Tuning a minibinder against a bacteriophage protein

The target was a bacteriophage protein, or possibly one domain of it. Its binding site spanned helices near both ends of the chain, a short strand and neighboring loops, mixing hydrophobic and charged side chains.

Target sequence: MSCDKKRLAFVYLFEYKYMQSDEKPLFWVGSSKKDLCALPAEVRQFFGHALDVAQRGSHHQAAKVLRSFGGAGVLEIVEDDAAGTYRAVYTVRYREAVFVLHCFQKKSKCGIATPSEEMDIVRSRLKVVEILAKELRSGKTYH

The starting design was a three-helix minibinder of 64 residues: SAVRLFLQIAMQSDDNDPILQEFREAVYRVIQRYADEGGSREDLERQVRELIREFFARAEAAAQ

In silico complex, binder last:
């Protein structure tokens, strides 16, 4: 009884909160939140700001579209720090949420495109995003 | 669907709850495996439903 009531309240508060807001929720895919939290403080603050801008339906001035993902609306933002160059990859095409796909440090060799290993992680996590986004859209069309 | 209910729970703003964090990670791994390896949607739903049941049981126990 009380577990079912807590479960219903949990769901109701979530729907009420996001129906009352013009801000998209943020969903951290895989280990992306842990990875971002492990970055230097100033880098974390910069990426956090860029994600907040995306949640409000805008795009950060420095964000670039990753063309290799076609029409998926996948953005990358880059920030330099004393210890290196850091990247965050996230989506903005889904009305339902901003999905944070991957946060990582670029290897120090300059001029090299993002390593294929990091892009494979992004591709793998996009498969999960497609499943999750379909579920969110189905809920919105529920009678 | 159990995946939809998971999403509604997982998008809560309270990221400081370790029971919620462990739950998100457990469900993510099940969904990632389904996305990578395939399998029946029924099996995915069953696994996620069980994790949701365990989450609410743990959350209730912690509140007592």
């Amino acid at each position: 009884m009380s577990c079912d009531k807590k479960r219903l309240a949990f769901v109701y508060l979530f729907e009420y909160k996001y129906m009352q807001s013009d801000e998209k929720p943020l969903f951290w895919v895989g280990s992306s939140k842990k990875d971002l939290c492990a970055l230097p403080a100033e880098v974390r603050q910069f990426f956090g700001h860029a994600l907040d801008v995306a949640q409000r339906g805008s795009h950060h001035q420095a964000a670039k579209v990753l063309r290799s993902f076609g029409g998926a609306g996948v953005l990358e933002i880059v920030e330099d720090d004393a210890a290196g160059t850091y990247r965050a990859v996230y989506t903005v095409r889904y009305r339902e949420a901003v999905f944070v796909l991957h946060c990582f440090q670029k290897k120090s060799k300059c001029g090299i495109a993002t390593p294929s290993e990091e892009m494979d992680i992004v591709r793998s996590r996009l498969k999960v995003v497609e499943i999750l986004a379909k579920e969110l859209r189905s809920g919105k069309t529920y009678h | 669907s159990a995946v939809r209910l998971f999403l509604q729970i997982a998008m809560q703003s309270d990221d400081n709850d370790p029971i919620l964090q462990e739950f998100r990670e457990a469900v993510y791994r099940v969904i990632q495996r389904y996305a990578d390896e395939g399998g029946s949607r029924e099996d995915l739903e069953r696994q996620v439903r069980e994790l949701i049941r365990e989450f609410f049981a743990r959350a209730e126990a912690a509140a007592q």

All structures and binding changes came from computation, not from lab measurements. Each variant was made from the best design so far, called the reference, and compared with it. Mutations always refer to the binder.

Predicted affinity improved after R24N, and this variant became the reference. Neither arginine nor asparagine made a consistent target contact from this spot in helix 2, so the contacts did not explain the gain.

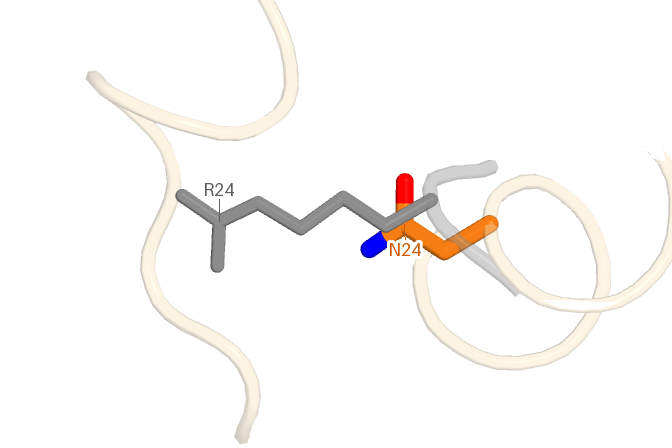
R24N, with the old side chain gray and the new one orange; target residues, blue in close-ups, are too distant to appear here. Each close-up shows one of several predicted models, with close polar atoms joined by dashes; the discussion ignores those that don't recur across predictions.

According to the model, Y28G likely had little effect on binding, and it was not kept. The helix 2 tyrosine had rested against target V29, G30 and V128. Glycine gave up those contacts, suggesting they mattered less than the ring's size implied.

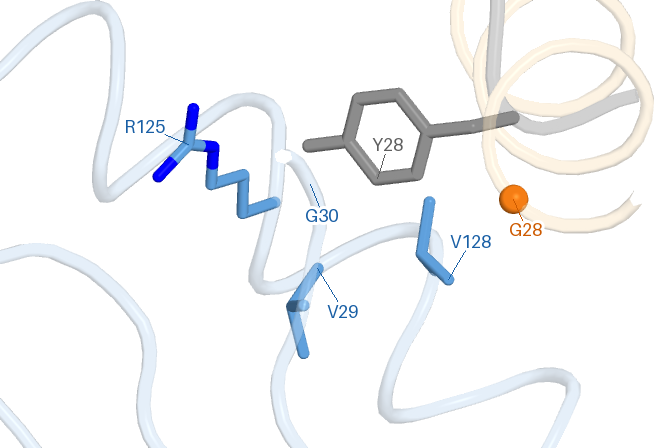
Y28G beside target V29, G30, R125 and V128.

The predicted affinity conferred by R4D, D15E, Y34W and D36I trailed the reference's by far. The original residues had touched target G139 and I131 and formed salt bridges with target K33 and K127. The variant could not be placed reliably, and no single mutation could be blamed.

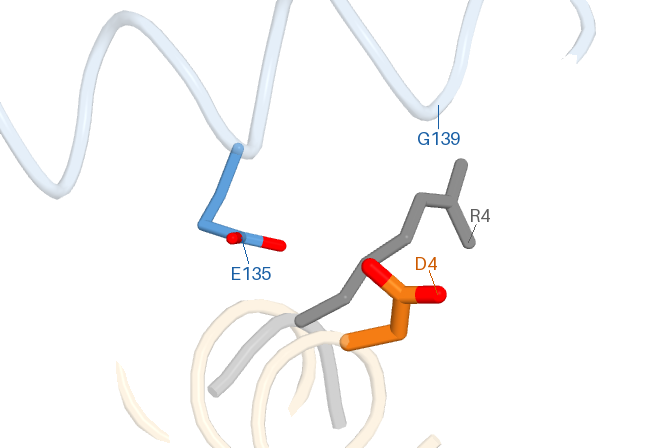
R4D near target E135 and G139, with the variant overlaid on the earlier pose.

Judged against the reference, F6G greatly diminished predicted binding. The helix 1 phenylalanine had lain against target F27, whereas glycine offered no side chain. Losing that aromatic pairing probably hurt, and glycine's flexibility may also have weakened the helix.

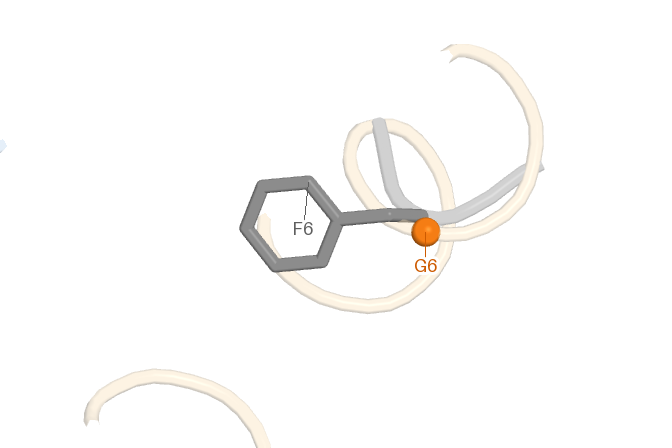
F6G, with the old binder overlaid on the new pose and no target residue near enough to draw.

Applied together, S1P, R4I, F6E and I31L yielded a much looser predicted binder. The old residues had met target E135, G139, F27, V128 and I131, but the variant had no dependable placement. A charge in place of binder F6 was a plausible cause, though it was not tested alone.

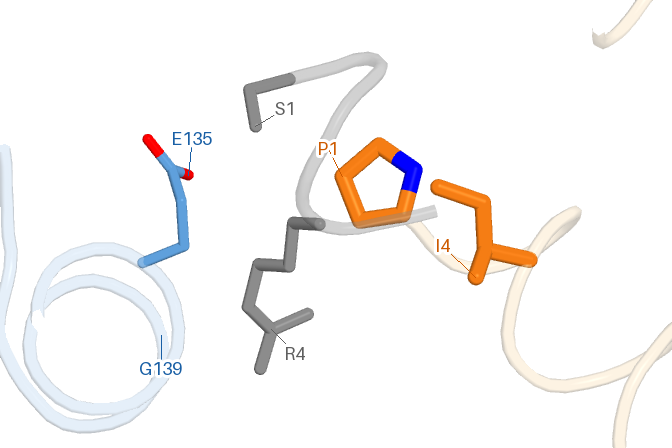
R4I and S1P near target E135 and G139, with the variant overlaid on the earlier pose.

The binder carrying A35Q showed a loss of predicted affinity. Alanine in helix 2 had touched target K127, and glutamine reached target I131 as well. However, the binder shifted and lost its salt bridges to target K33 and K127 and a hydrogen bond to target S124, which may have outweighed the added contact.

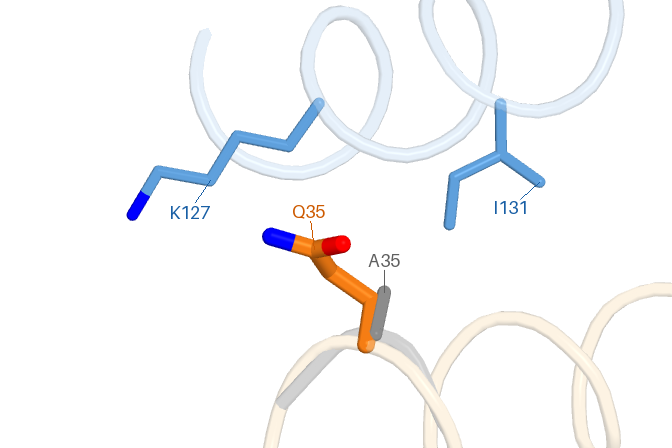
A35Q beside target K127 and I131, with the old binder overlaid on the new pose.

After Q32L, computed affinity rose, and the mutation was carried forward. The helix 2 glutamine had hydrogen-bonded to target S124 and touched target V128. Leucine nestled against both, the pose shifted, and binder Y28 gained contact with target R125. A well-fitting nonpolar side chain apparently served better here than hydrogen bonds, which must compete with water.

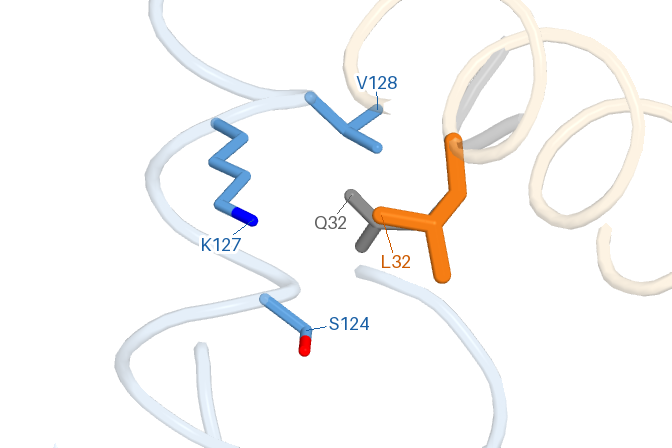
Q32L beside target S124, K127 and V128, with the old binder overlaid on the new pose.

From what the model said, D36A likely diminished binding. Alanine removed the salt bridge from helix 2 to target K127, and binder E45 ended up near the similarly negative target E135. Both changes pointed to a poorer match of charges.

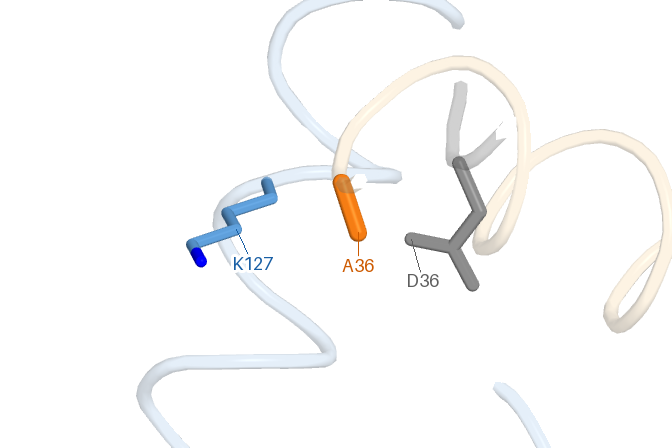
D36A beside target K127.

With S1Y, Q8K, E25L and Y28Q, predicted affinity fell far short of the reference's. In a shifted pose, binder K8 gained a salt bridge to target E15, and binder Q28 hydrogen-bonded to the target backbone at W28 and G30. Meanwhile, position 1 lost its hydrogen bond to target E135 and position 25 its salt bridge to target K34. The new polar contacts seemed not to compensate, though the individual effects could not be separated.

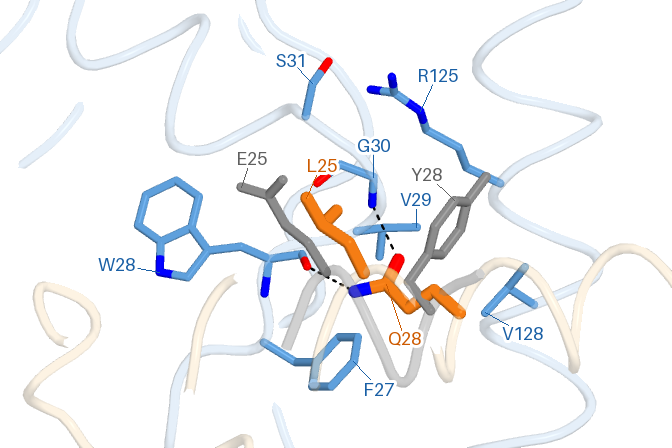
Y28Q and E25L with target F27 through S31, R125 and V128.

Set against the reference, R4H conferred no clear change in predicted binding and was dropped. Arginine and histidine both leaned on target E135 from helix 1, so the contact was essentially preserved.

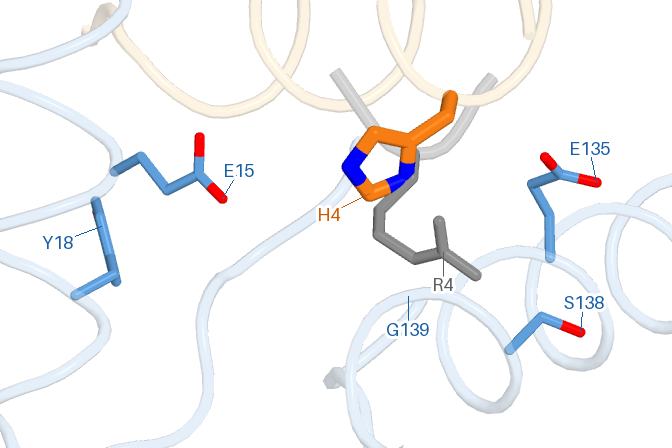
R4H among target E15, Y18, E135, S138 and G139.

Combining R4F, L5E, D15P and L51H yielded a tighter predicted binder, which became the reference. Position 4 traded target E135 for L136 and G139, a more natural setting for a nonpolar ring. Position 5, previously unengaged, formed a salt bridge with target R7. Proline in the binder's loop still touched target K33 but gave up the salt bridge, and position 51 stayed off the interface. The new helix 1 contacts may have helped, but no mutation could be credited alone.

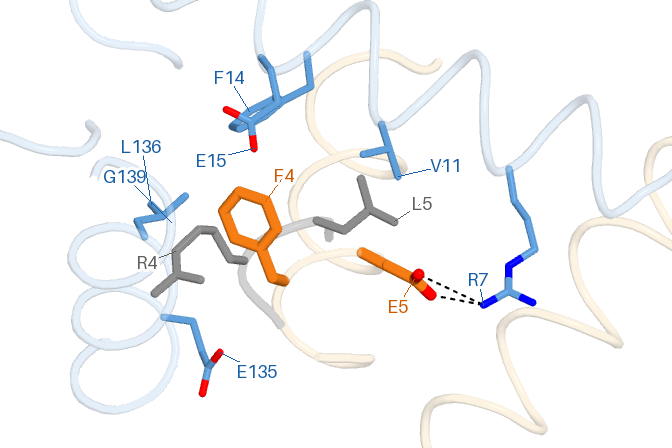
R4F and L5E with target residues including R7, E135, L136 and G139.

Compared with the reference, the binder carrying V3I showed about the same modelled affinity and was not adopted. Both side chains met target E135 from helix 1, and the extra carbon found no new partner.

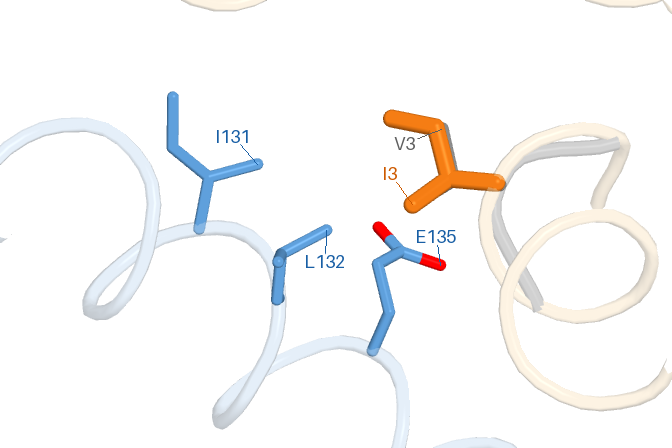
V3I beside target I131, L132 and E135.

After I9W, predicted affinity dropped sharply. Isoleucine in helix 1 had sat against target F10, and with tryptophan no trustworthy binding arrangement emerged. The double ring was probably too bulky for that space.

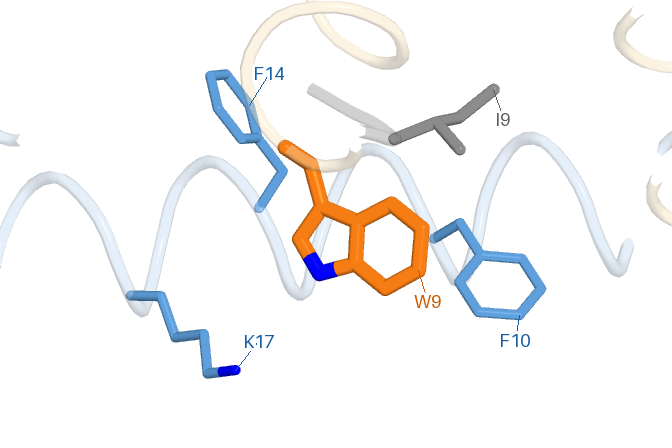
I9W near target F10, F14 and K17.

The model suggested that A10M left binding about the same, so alanine stayed. Both residues contacted target F27 from helix 1. Binder N24 picked up hydrogen bonds to the target backbone at W28 and G30, without evident benefit.

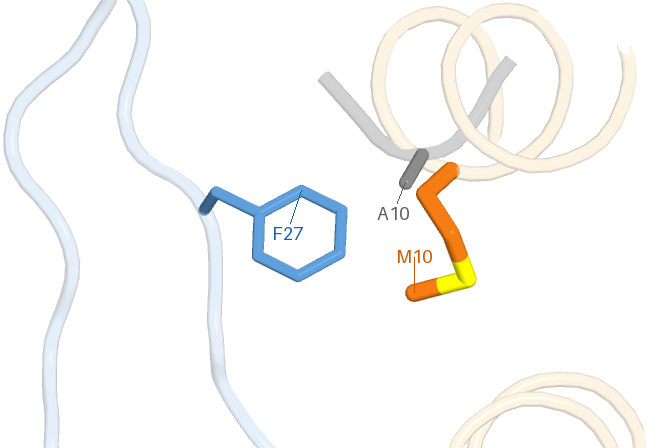
A10M beside target F27.

The affinity expected with L32I lay far below the reference's. Leucine had fitted against target S124, K127 and V128, but the isoleucine variant could not be positioned with confidence. The two are equal in size and both hydrophobic, so isoleucine's branch nearer the backbone may have spoiled the fit or suited the helix less.

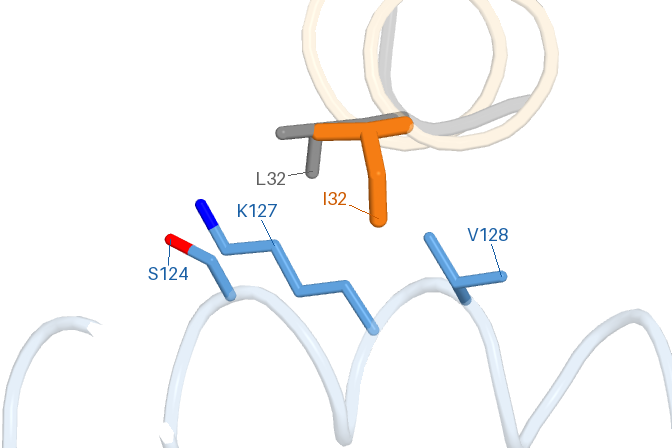
L32I near target S124, K127 and V128, with the variant overlaid on the earlier pose.

Judged against the reference, I52T made little difference to predicted binding and was not kept. Isoleucine in helix 3 had rested against target R7, which the smaller, more polar threonine only brushed. That contact seemed to contribute little.

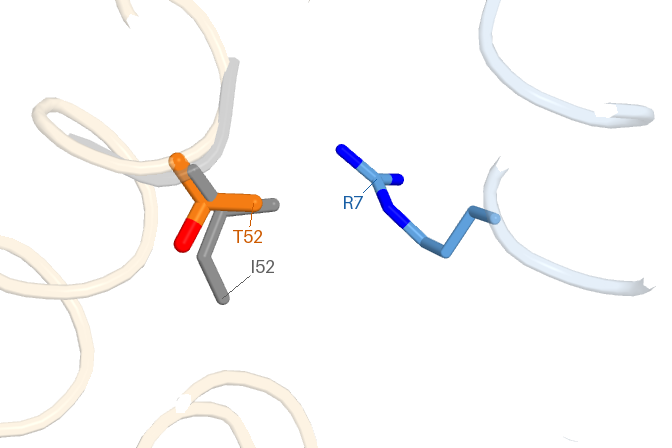
I52T beside target R7.

Relative to the reference, L7N, I31L, L32F and A35L conferred much weaker predicted binding. The binder took a different pose, in which position 7 left the hydrophobic patch of target F27, L132 and L136 and hydrogen-bonded to the target backbone at W28 and G30. Binder L31 only grazed target V128 and I131, and binder F32 kept just target K127, although binder L35 gained contacts. Lost hydrophobic packing was a likely cause, but could not be pinned on one mutation.

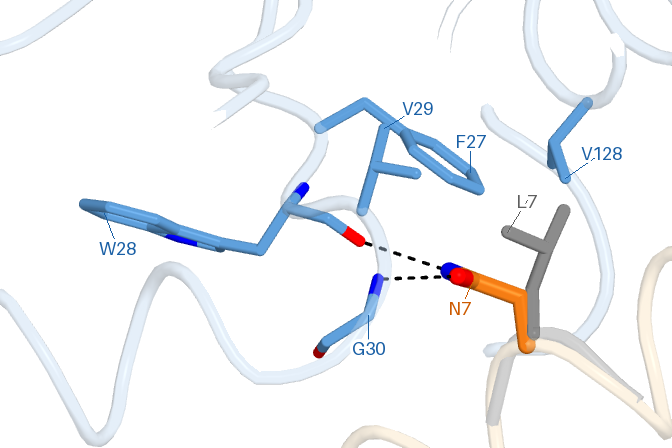
L7N with target F27 through G30 and V128, with the old binder overlaid on the new pose.

I31V yielded a binder predicted to be roughly equivalent to the reference, and it was not retained. Valine preserved the helix 2 contacts with target V128 and I131, so a slightly smaller hydrophobic residue appeared sufficient.

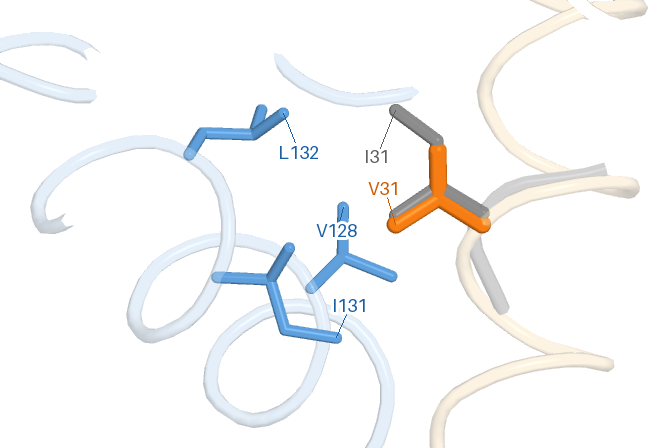
I31V beside target V128, I131 and L132.

The binder carrying Q8I showed a large loss of predicted affinity. Glutamine in helix 1 had lain against target V11 and F14, whereas isoleucine met target F27 and L136. Binder Q12 also lost contact with target L13, and binder E25 with target S31. The nonpolar side chain may have favored a different patch at the expense of the wider fit.

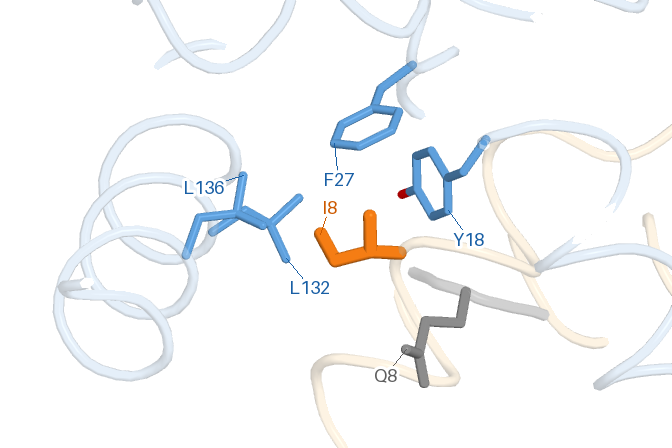
Q8I with target Y18, F27, L132 and L136, with the old binder overlaid on the new pose.

The best design overall carried R4F, L5E, D15P, R24N, Q32L and L51H. Its predicted binding was far better than the starting design's, and its interface was modelled with confidence.

Final sequence: SAVFEFLQIAMQSDPNDPILQEFNEAVYRVILRYADEGGSREDLERQVREHIREFFARAEAAAQ

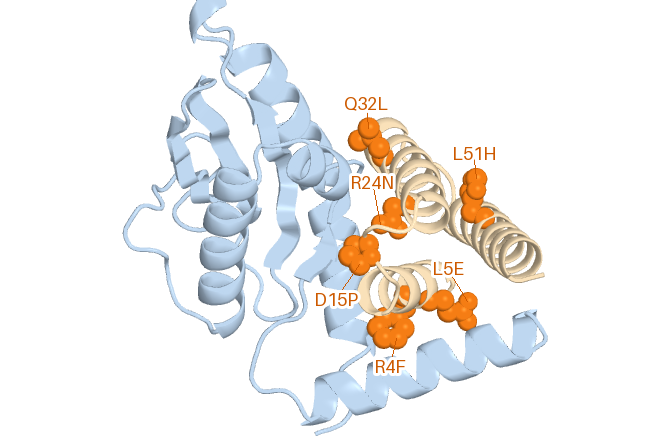
The whole final complex, with the target pale blue, the binder pale orange and the side chains that differ from the start as orange spheres.

Against this target, the predictions favored a closely fitted hydrophobic center. In helix 1, that meant an aromatic ring at binder position 6 against target F27, a moderately sized nonpolar residue at position 9 against target F10, and probably leucine at position 7 among target F27, L132 and L136. Position 8 did better with glutamine than isoleucine. In helix 2, position 32 preferred leucine against target S124, K127 and V128, while position 31 accepted isoleucine or valine against target V128 and I131.

Around that center, the predictions favored an acidic residue at binder position 36 facing target K127. Binder E5 and E25 likewise paired with target R7 and K34, and binder F4 lay against target L136, though these residues were only added or removed alongside other mutations. The changes to avoid were stripping the ring from position 6, tryptophan at 9, isoleucine at 8 or 32, glutamine at 35 and loss of the charge at 36.